Nanobody mutations against a Halobacteriales CBS domain-containing protein

The target is a CBS domain-containing protein from Halobacteriales.

Target sequence: MMDSPVTDLMTSPVRTTSPETPVTEAARVLTDHGIGSLVVGEERIEGIVTESDVVAGVAEGVALAETPVSALMSDPVVTIDPTASVRVAGERMGRNNVKKLPVARNGEAIGIVTTTDLARLVPKNAIRMTRQPEPDIEKGEFE

Starting nanobody sequence: QVQLVESGGGLVQPGRSLRLSCAASGYNSIISNMAWYRQAPGKQRELVASITYRGYIYYADSVKGRFTISRDNGKNTVYLQMNSLKPEDTAVYYCNVNRGRYWGQGTQVTVSS

In silico complex, binder last:
Amino acid sequence: MMDSPVTDLMTSPVRTTSPETPVTEAARVLTDHGIGSLVVGEERIEGIVTESDVVAGVAEGVALAETPVSALMSDPVVTIDPTASVRVAGERMGRNNVKKLPVARNGEAIGIVTTTDLARLVPKNAIRMTRQPEPDIEKGEFE
Amino acid sequence: QVQLVESGGGLVQPGRSLRLSCAASGYNSIISNMAWYRQAPGKQRELVASITYRGYIYYADSVKGRFTISRDNGKNTVYLQMNSLKPEDTAVYYCNVNRGRYWGQGTQVTVSS
């Protein structure tokens, strides 16, 4: 299970948007599809924008309807290779303090794997429910 | 420790120019988003301009055509060239990276009259 490739677990296809898409449109897509992030870039990954990025934009007084997602997105994006194991994905999420990893092939997002996806592999009564360290550092790079 | 140090502010007459710079230190990885915000007395802080690592740029409508943002990725430094300054540009200018919670002291820009 932890040695399985991330392609066995990922959500595919990934939803993408263009850098010029207004934040309000991106927020509607996130809401309508019940998803927490959009990959920015149609042909290759250029960034990622998340629900928390939108919330931060509101808090910063950003005029969402006039602001493109490129103003709020993360660039560059932490990604993972399709042949990488679920174990490697979990390690990369921890090392980079990210909850979402686009699965990239030749720079194109072919799927996304999340901490929630990894949680589905752990049996309900497994001892792996150990306490995770609370983040002590906020860099705005997480999501 | 993450530190942001803004510089380049001053008192200028309308129509003149200033160039702001901000050096970010304490980062061990690539800084994704670098941005300039401003806060005038009695107003909320507002986004002025932002630039991503690969050069996607945003400007607020109030500064388009007058301000130019740029960055030097090797120095983790962001710049704001402010031309044709107006009294309404008077504010404390702050840089911010990755929309983080750390804010420097800012640099005062005053456009008289």

All structures and effects on binding described here are computed predictions, not measurements.

The first mutant changes the binder's Tyr27 to Val and Tyr53 to Phe. Tyr27 has no lasting contact with the target, while Tyr53 lies against target Asp75 and Pro76. The predicted interaction loses strength against the parent, the best design so far. The mutant cannot be placed reliably on the target, and neither mutation can be blamed alone.

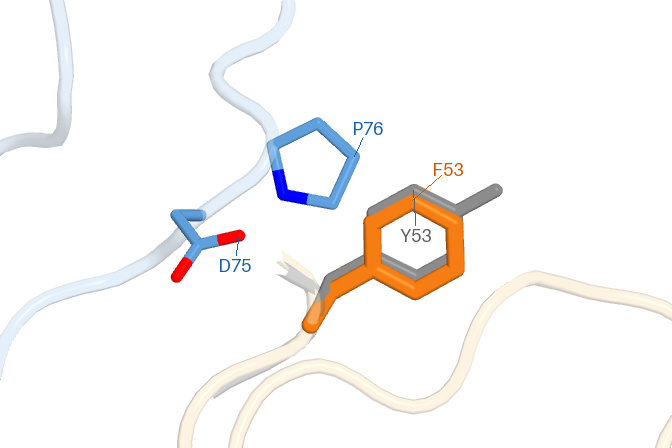
Tyr53 to Phe beside target Asp75 and Pro76, with the old side chain gray, the new one orange and target residues blue. Each close-up shows one of several predicted models, with close polar atoms joined by dashes; the discussion ignores those that don't recur across predictions.

Tyr58 to Ile replaces a binder ring that rests on target Thr67, Pro68 and Ala71. Predicted affinity hardly moves, and the parent stays. The binder shifts, with Ile58 meeting target Val62, Ala71 and Leu72. Binder Arg54 gains contact with target Glu46, while binder Tyr56 loses its hydrogen bond to that residue, among other losses. The changes seem to cancel.

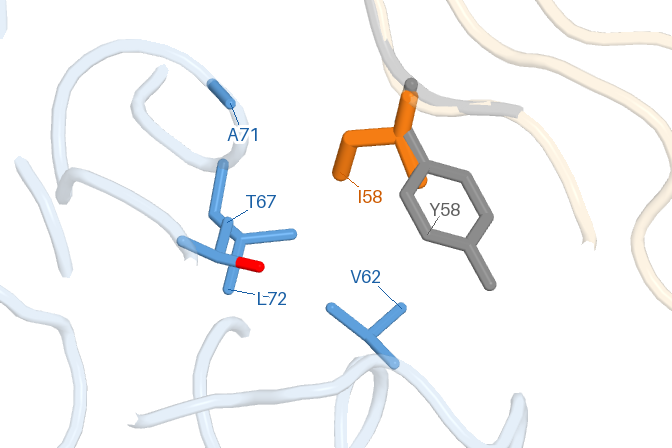
Tyr58 to Ile near target Val62, Thr67, Ala71 and Leu72, with the old binder overlaid on the new pose.

Tyr53 to Asn comes paired with Asn98 to Tyr. Of the two binder residues, only Tyr53 touches the target consistently, at Asp75 and Pro76. Swapped into the parent, the pair is predicted to impair binding. No dependable arrangement of the complex emerges, so contacts cannot explain the loss.

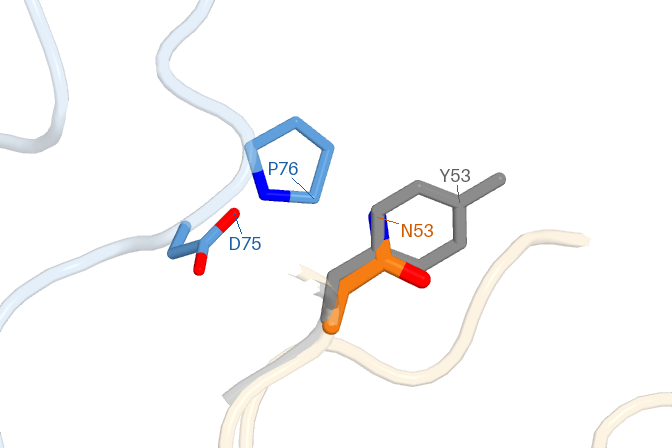
Tyr53 to Asn beside target Asp75 and Pro76.

Tyr56 to Asn shortens a binder side chain that lies against target Pro19, Glu46, Ser70 and Met73 and hydrogen-bonds to that glutamate. The computed outcome is a large loss, with no clear docking position. Asparagine is probably too short to cover this patch and reach its acidic group.

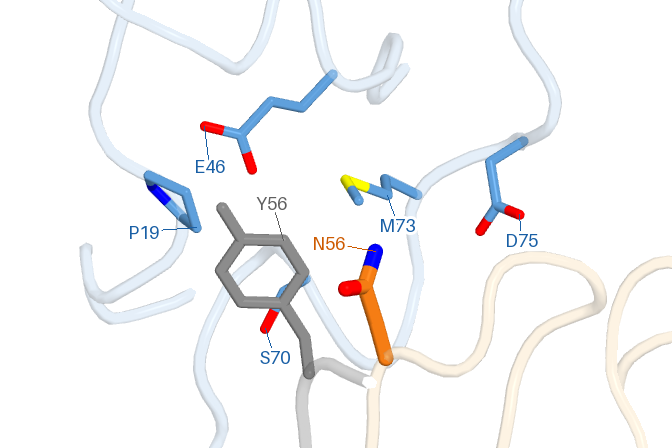
Tyr56 to Asn among target Pro19, Glu46, Ser70, Met73 and Asp75.

In the binder's CDR3 loop, Arg99 to His is combined with Arg101 to Leu. Arg99 forms a salt bridge with target Asp53 and rests on target Leu72, bonding to its backbone; Arg101 has no regular partner. Modelled engagement is reduced relative to the parent. His99 bonds to the backbone of target Leu72 and Met73, but the salt bridge is gone, Leu101 finds no partner, and binder Ser32 no longer leans on target Asp75. Removing two positive charges near an acidic surface may be the cost, though their shares are unknown.

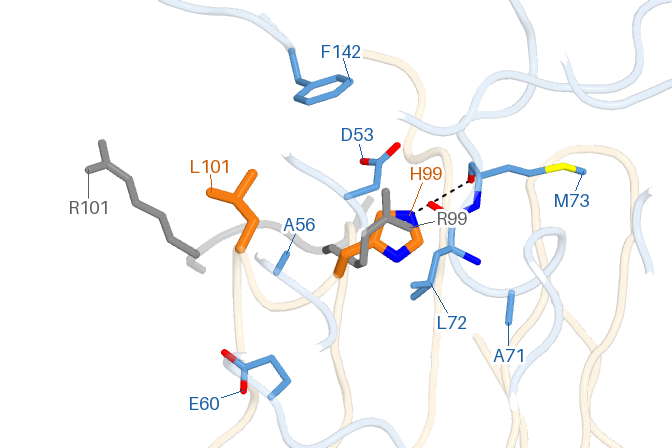
Arg99 to His and Arg101 to Leu, with target residues including Asp53, Glu60, Leu72 and Met73.

Arg99 to Ser replaces the same partner of target Asp53 and Leu72, leaving binder Arg101 in place. The predicted grip is tighter than before, and this mutant becomes the parent. Ser99 touches target Leu72 and bonds to the backbone of Leu72 and Met73. The binder shifts, bringing its framework residues Tyr37, Gln44 and Arg45 to target Val62, Ala63 and Gly61, respectively, while its Thr52 gives up a hydrogen bond to target Asp75. Since histidine makes the same local contacts, the gain may come from a small side chain letting the whole binder settle differently.

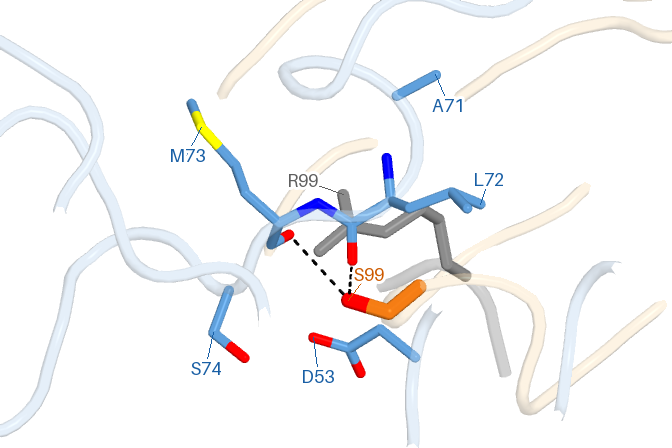
Arg99 to Ser near target Asp53, Leu72, Met73 and Ser74, with the old binder overlaid on the new pose.

On the Ser99 parent, Thr52 to Ser is joined by Asn96 to Glu. Binder Thr52 sits against target Asp75, and binder Asn96 has no persistent contact. The predicted interaction loses a great deal of strength, and the binder's position becomes uncertain. Either the missing methyl group or the added negative charge could be responsible.

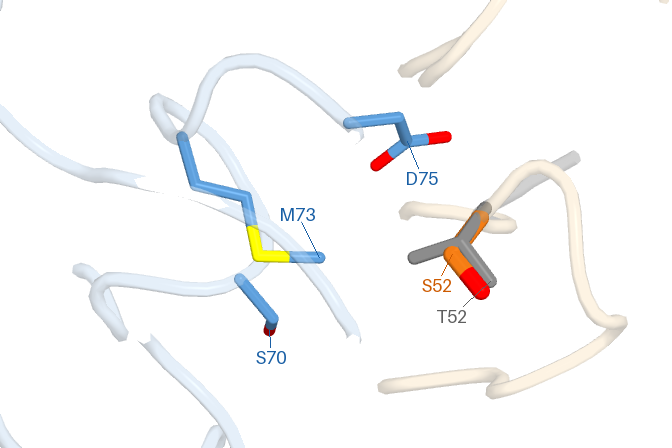
Thr52 to Ser near target Ser70, Met73 and Asp75.

The next mutant carries Ile31 to Arg and Thr52 to Val. Binder Ile31 has no stable target contact, whereas Thr52 touches target Asp75. Computed affinity moves sharply downward, with no reliable complex to inspect. Valine keeps threonine's shape without its hydroxyl, which may matter beside an aspartate, but Arg31 could equally disturb the binder's CDR1 loop.

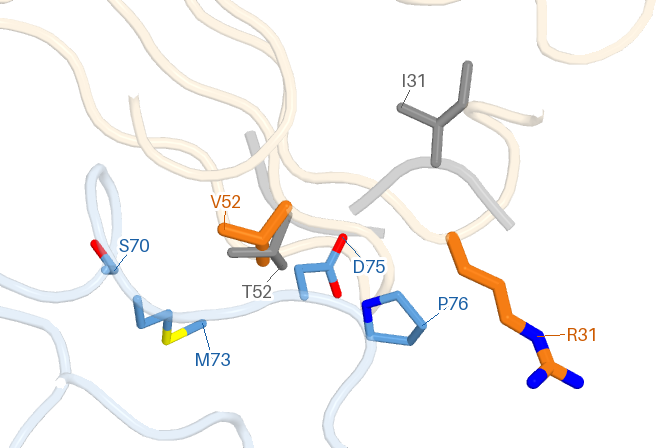
Thr52 to Val and Ile31 to Arg near target Ser70, Met73, Asp75 and Pro76.

Tyr56 to Arg and Tyr58 to Phe both alter the binder's CDR2. In this parent, Tyr56 touches target Pro19 and Ser70 and hydrogen-bonds to target Glu20, while Tyr58 rests on target Pro68. The pair boosts predicted binding, and both mutations are carried forward. Arg56 stays against target Pro19 and forms salt bridges with Glu20 and Glu46. Phe58 keeps the tyrosine's contact, and binder Ser99 gains a bond to the backbone of target Ser74. A long, positive side chain plausibly suits the glutamates, although this mutant does not separate the two mutations.

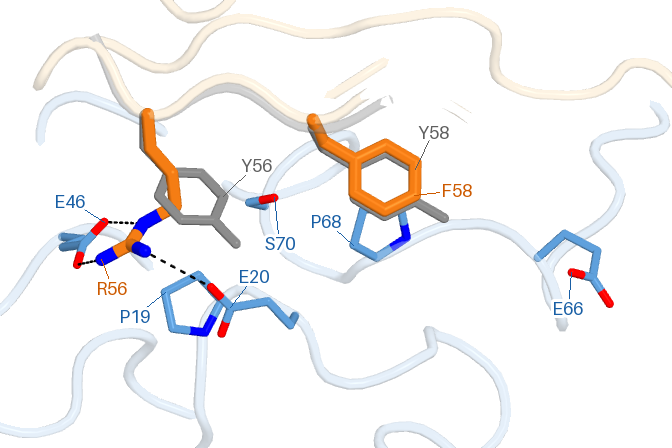
Tyr56 to Arg and Tyr58 to Phe, with target residues including Pro19, Glu20, Glu46 and Pro68.

Asn33 to Trp and Ser99 to Asp replace binder residues that bond to the target's backbone, the first at Ala71 and the second at Met73 and Ser74. Compared with the parent, the predicted outcome is a heavy loss, and no trustworthy binding position remains. Tryptophan may be too bulky, and aspartate may be repelled by backbone carbonyls or by target Asp53.

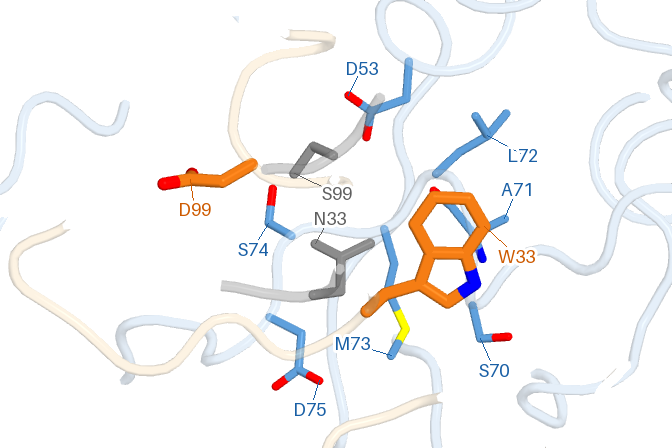
Ser99 to Asp and Asn33 to Trp beside target Asp53 and Ser70 through Asp75.

Ser32 to Leu and Ser99 to Asn enlarge two binder serines. Ser32 bonds to the backbone of target Asp75, and Ser99 to that of target Met73 and Ser74. Expected engagement is greatly reduced, and the mutant has no well-defined placement. Crowding against the target's main chain is a possible cause at either site.

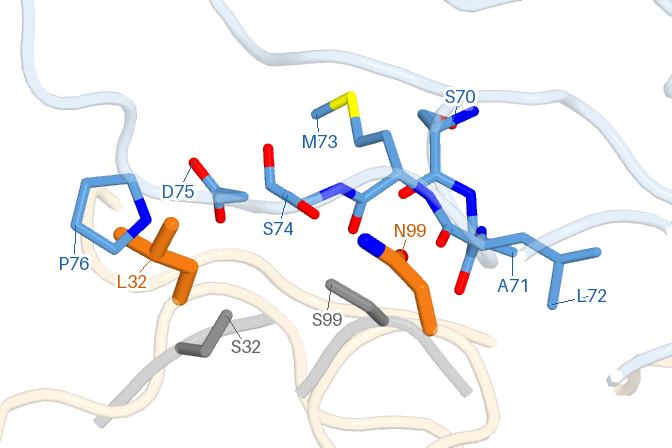
Ser99 to Asn and Ser32 to Leu along target Ser70 through Pro76, with the mutant overlaid on the earlier design's pose.

Asn33 to Asp, alone, changes the binder amide that bonds to the backbone of target Ala71. The modelled grip is far looser, with no convincing docked arrangement. Aspartate has almost the same shape but is charged and lacks the amide's hydrogen-bond donor, which suggests that this site depends on donating to backbone carbonyls.

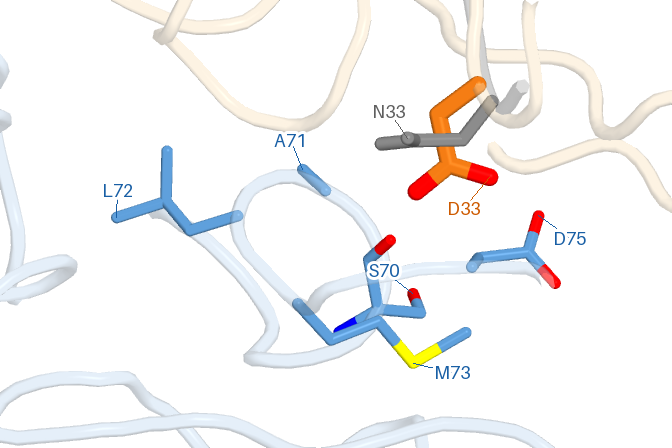
Asn33 to Asp near target Ser70, Ala71, Met73 and Asp75, with the mutant overlaid on the earlier design's pose.

Arg56 to Tyr restores the binder's original residue while keeping Phe58. The arginine touches target Pro19 and pairs with target Glu20 and Glu46. The predicted interaction loses strength against the parent. Tyr56 lies on target Pro19 and Ser70 without those salt bridges, and the parent's bridge from binder Arg101 to target Asp53 also disappears. This reversal shows that Arg56 helps in its own right, probably through its charge.

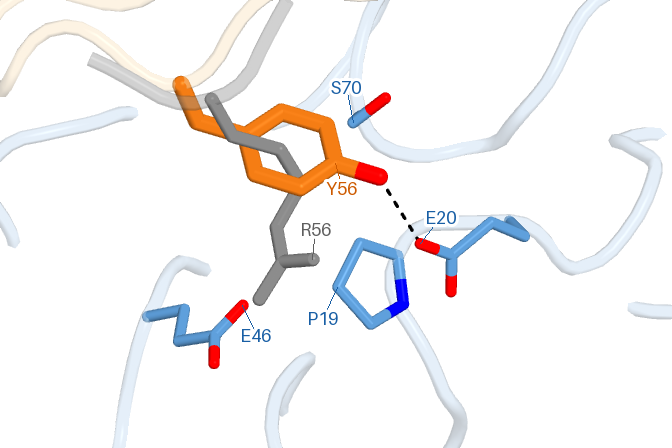
Arg56 to Tyr among target Pro19, Glu20, Glu46 and Ser70.

Asn33 to Ile puts a branched hydrocarbon where the binder bonds to the backbone of target Ala71. Predicted affinity falls steeply, and the binder's placement is unresolved. Isoleucine is neutral but, like aspartate, has no side-chain donor, supporting the inference that the amide itself matters.

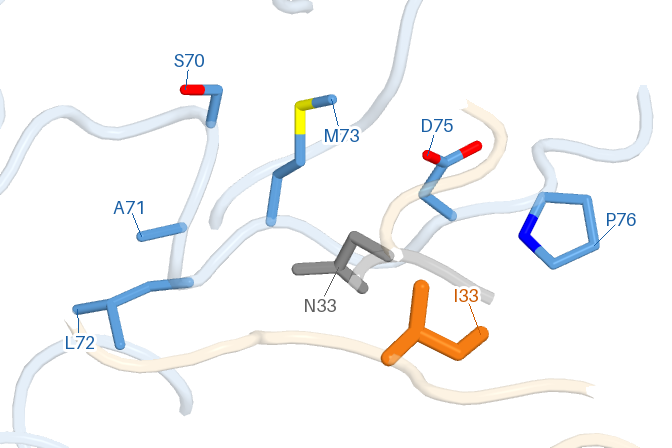
Asn33 to Ile, with target residues including Ser70, Ala71, Met73 and Asp75.

Ser99 to Asn now appears alone, replacing the binder serine that touches target Leu72 and bonds to the backbone of Met73 and Ser74. It impairs predicted binding. Asn99 hydrogen-bonds to target Asp53 and the Leu72 backbone, and the binder shifts. Its Ser50 and Thr52 gain hydrogen bonds, but its Gln44 and Arg45 lose their hold on the target's Gly61 to Ala63 loop. The larger residue seems to undo the framework seating that serine allows. The loss is smaller than when Ser32 to Leu accompanies it, so that leucine probably does harm of its own.

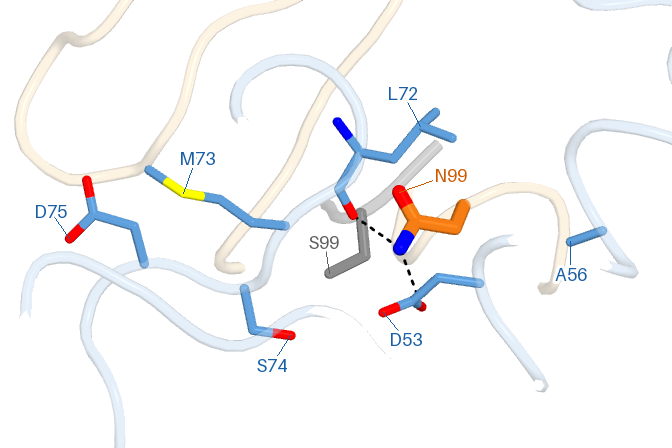
Ser99 to Asn near target Asp53, Ala56 and Leu72 through Asp75.

Arg54 to Lys is paired with Arg101 to Tyr. Binder Arg54 sits near the similarly charged target Arg44, and binder Arg101 forms a salt bridge with target Asp53. The computed result is a large loss. Lys54 lies against target Asp75 and Pro76, and Tyr101 touches target Ala56 in place of the salt bridge. Binder Arg56 also loses target Glu20, and binder Ser99 its bond to target Ser74. The lost charge pairs are a likely cause, but neither mutation is tested separately.

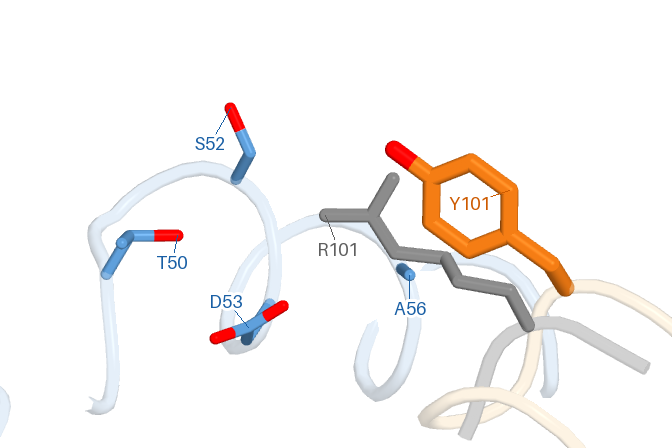
Arg101 to Tyr near target Thr50, Ser52, Asp53 and Ala56.

Ser32 to Gly and Tyr53 to Ala trim two binder residues. Ser32 bonds to the backbone of target Asp75, while Tyr53 covers target Asp75 and Pro76 and bonds to the aspartate through its own backbone. Predicted engagement improves, and this mutant becomes the parent. Gly32 only grazes those target residues, and Ala53 keeps the backbone bond without the ring's contacts. Less bulk may let the loops fit closer, although the local contacts do not explain the gain and neither mutation can take sole credit.

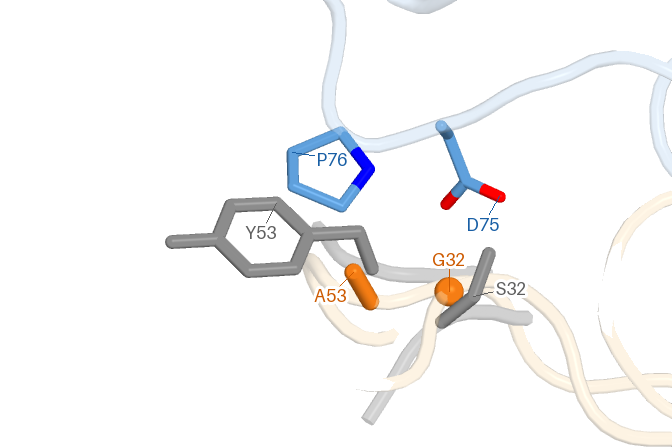
Tyr53 to Ala and Ser32 to Gly beside target Asp75 and Pro76.

That mutant is the best design overall, with a confidently modelled interface and far better predicted binding than the starting nanobody. It carries Ser32 to Gly, Tyr53 to Ala, Tyr56 to Arg, Tyr58 to Phe and Arg99 to Ser.

Final sequence: QVQLVESGGGLVQPGRSLRLSCAASGYNSIIGNMAWYRQAPGKQRELVASITARGRIFYADSVKGRFTISRDNGKNTVYLQMNSLKPEDTAVYYCNVNSGRYWGQGTQVTVSS

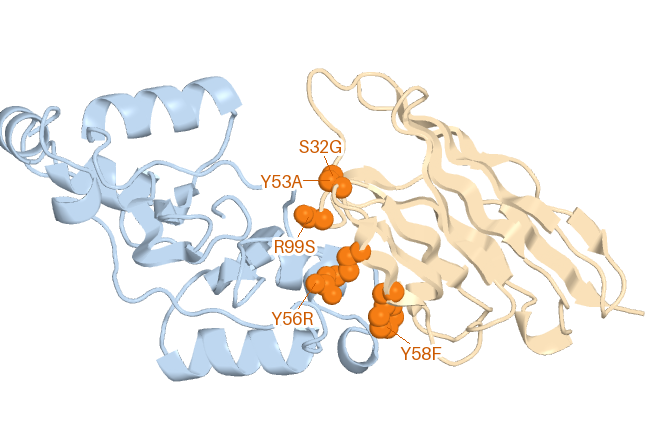
The whole final complex, with the target pale blue, the binder pale orange and side chains that differ from the start as orange spheres.

The predictions favor a binder that meets the target's Ser70 to Asp75 stretch with compact hydrogen-bonding groups. In the final design, binder Asn33 bonds to the backbone of target Ser70, Ala71 and Met73, and binder Ser99 to that of target Leu72, Met73 and Ser74. The binder's own backbone at positions 33 and 53 holds target Asp75, and small residues at binder positions 32 and 53 are favored as a pair.

Around that center, the predictions favor long, positive side chains facing the target's acids: binder Arg56 at target Glu20 and Glu46 and, on less direct evidence, binder Arg101 at target Asp53. Binder position 58 appears more tolerant, accepting an aromatic or branched hydrophobic residue. The binder's framework Tyr37, Gln44, Arg45 and Trp103 engage target Glu60 through Ala63 and look worth preserving, though no mutant tests them.

The clearest things to avoid in the binder are replacing Asn33, shortening or neutralizing position 56, and enlarging Ser99. Every mutant that adds an acidic residue or alters Thr52 is also predicted to bind far worse, though all except Asn33 to Asp carry a second mutation.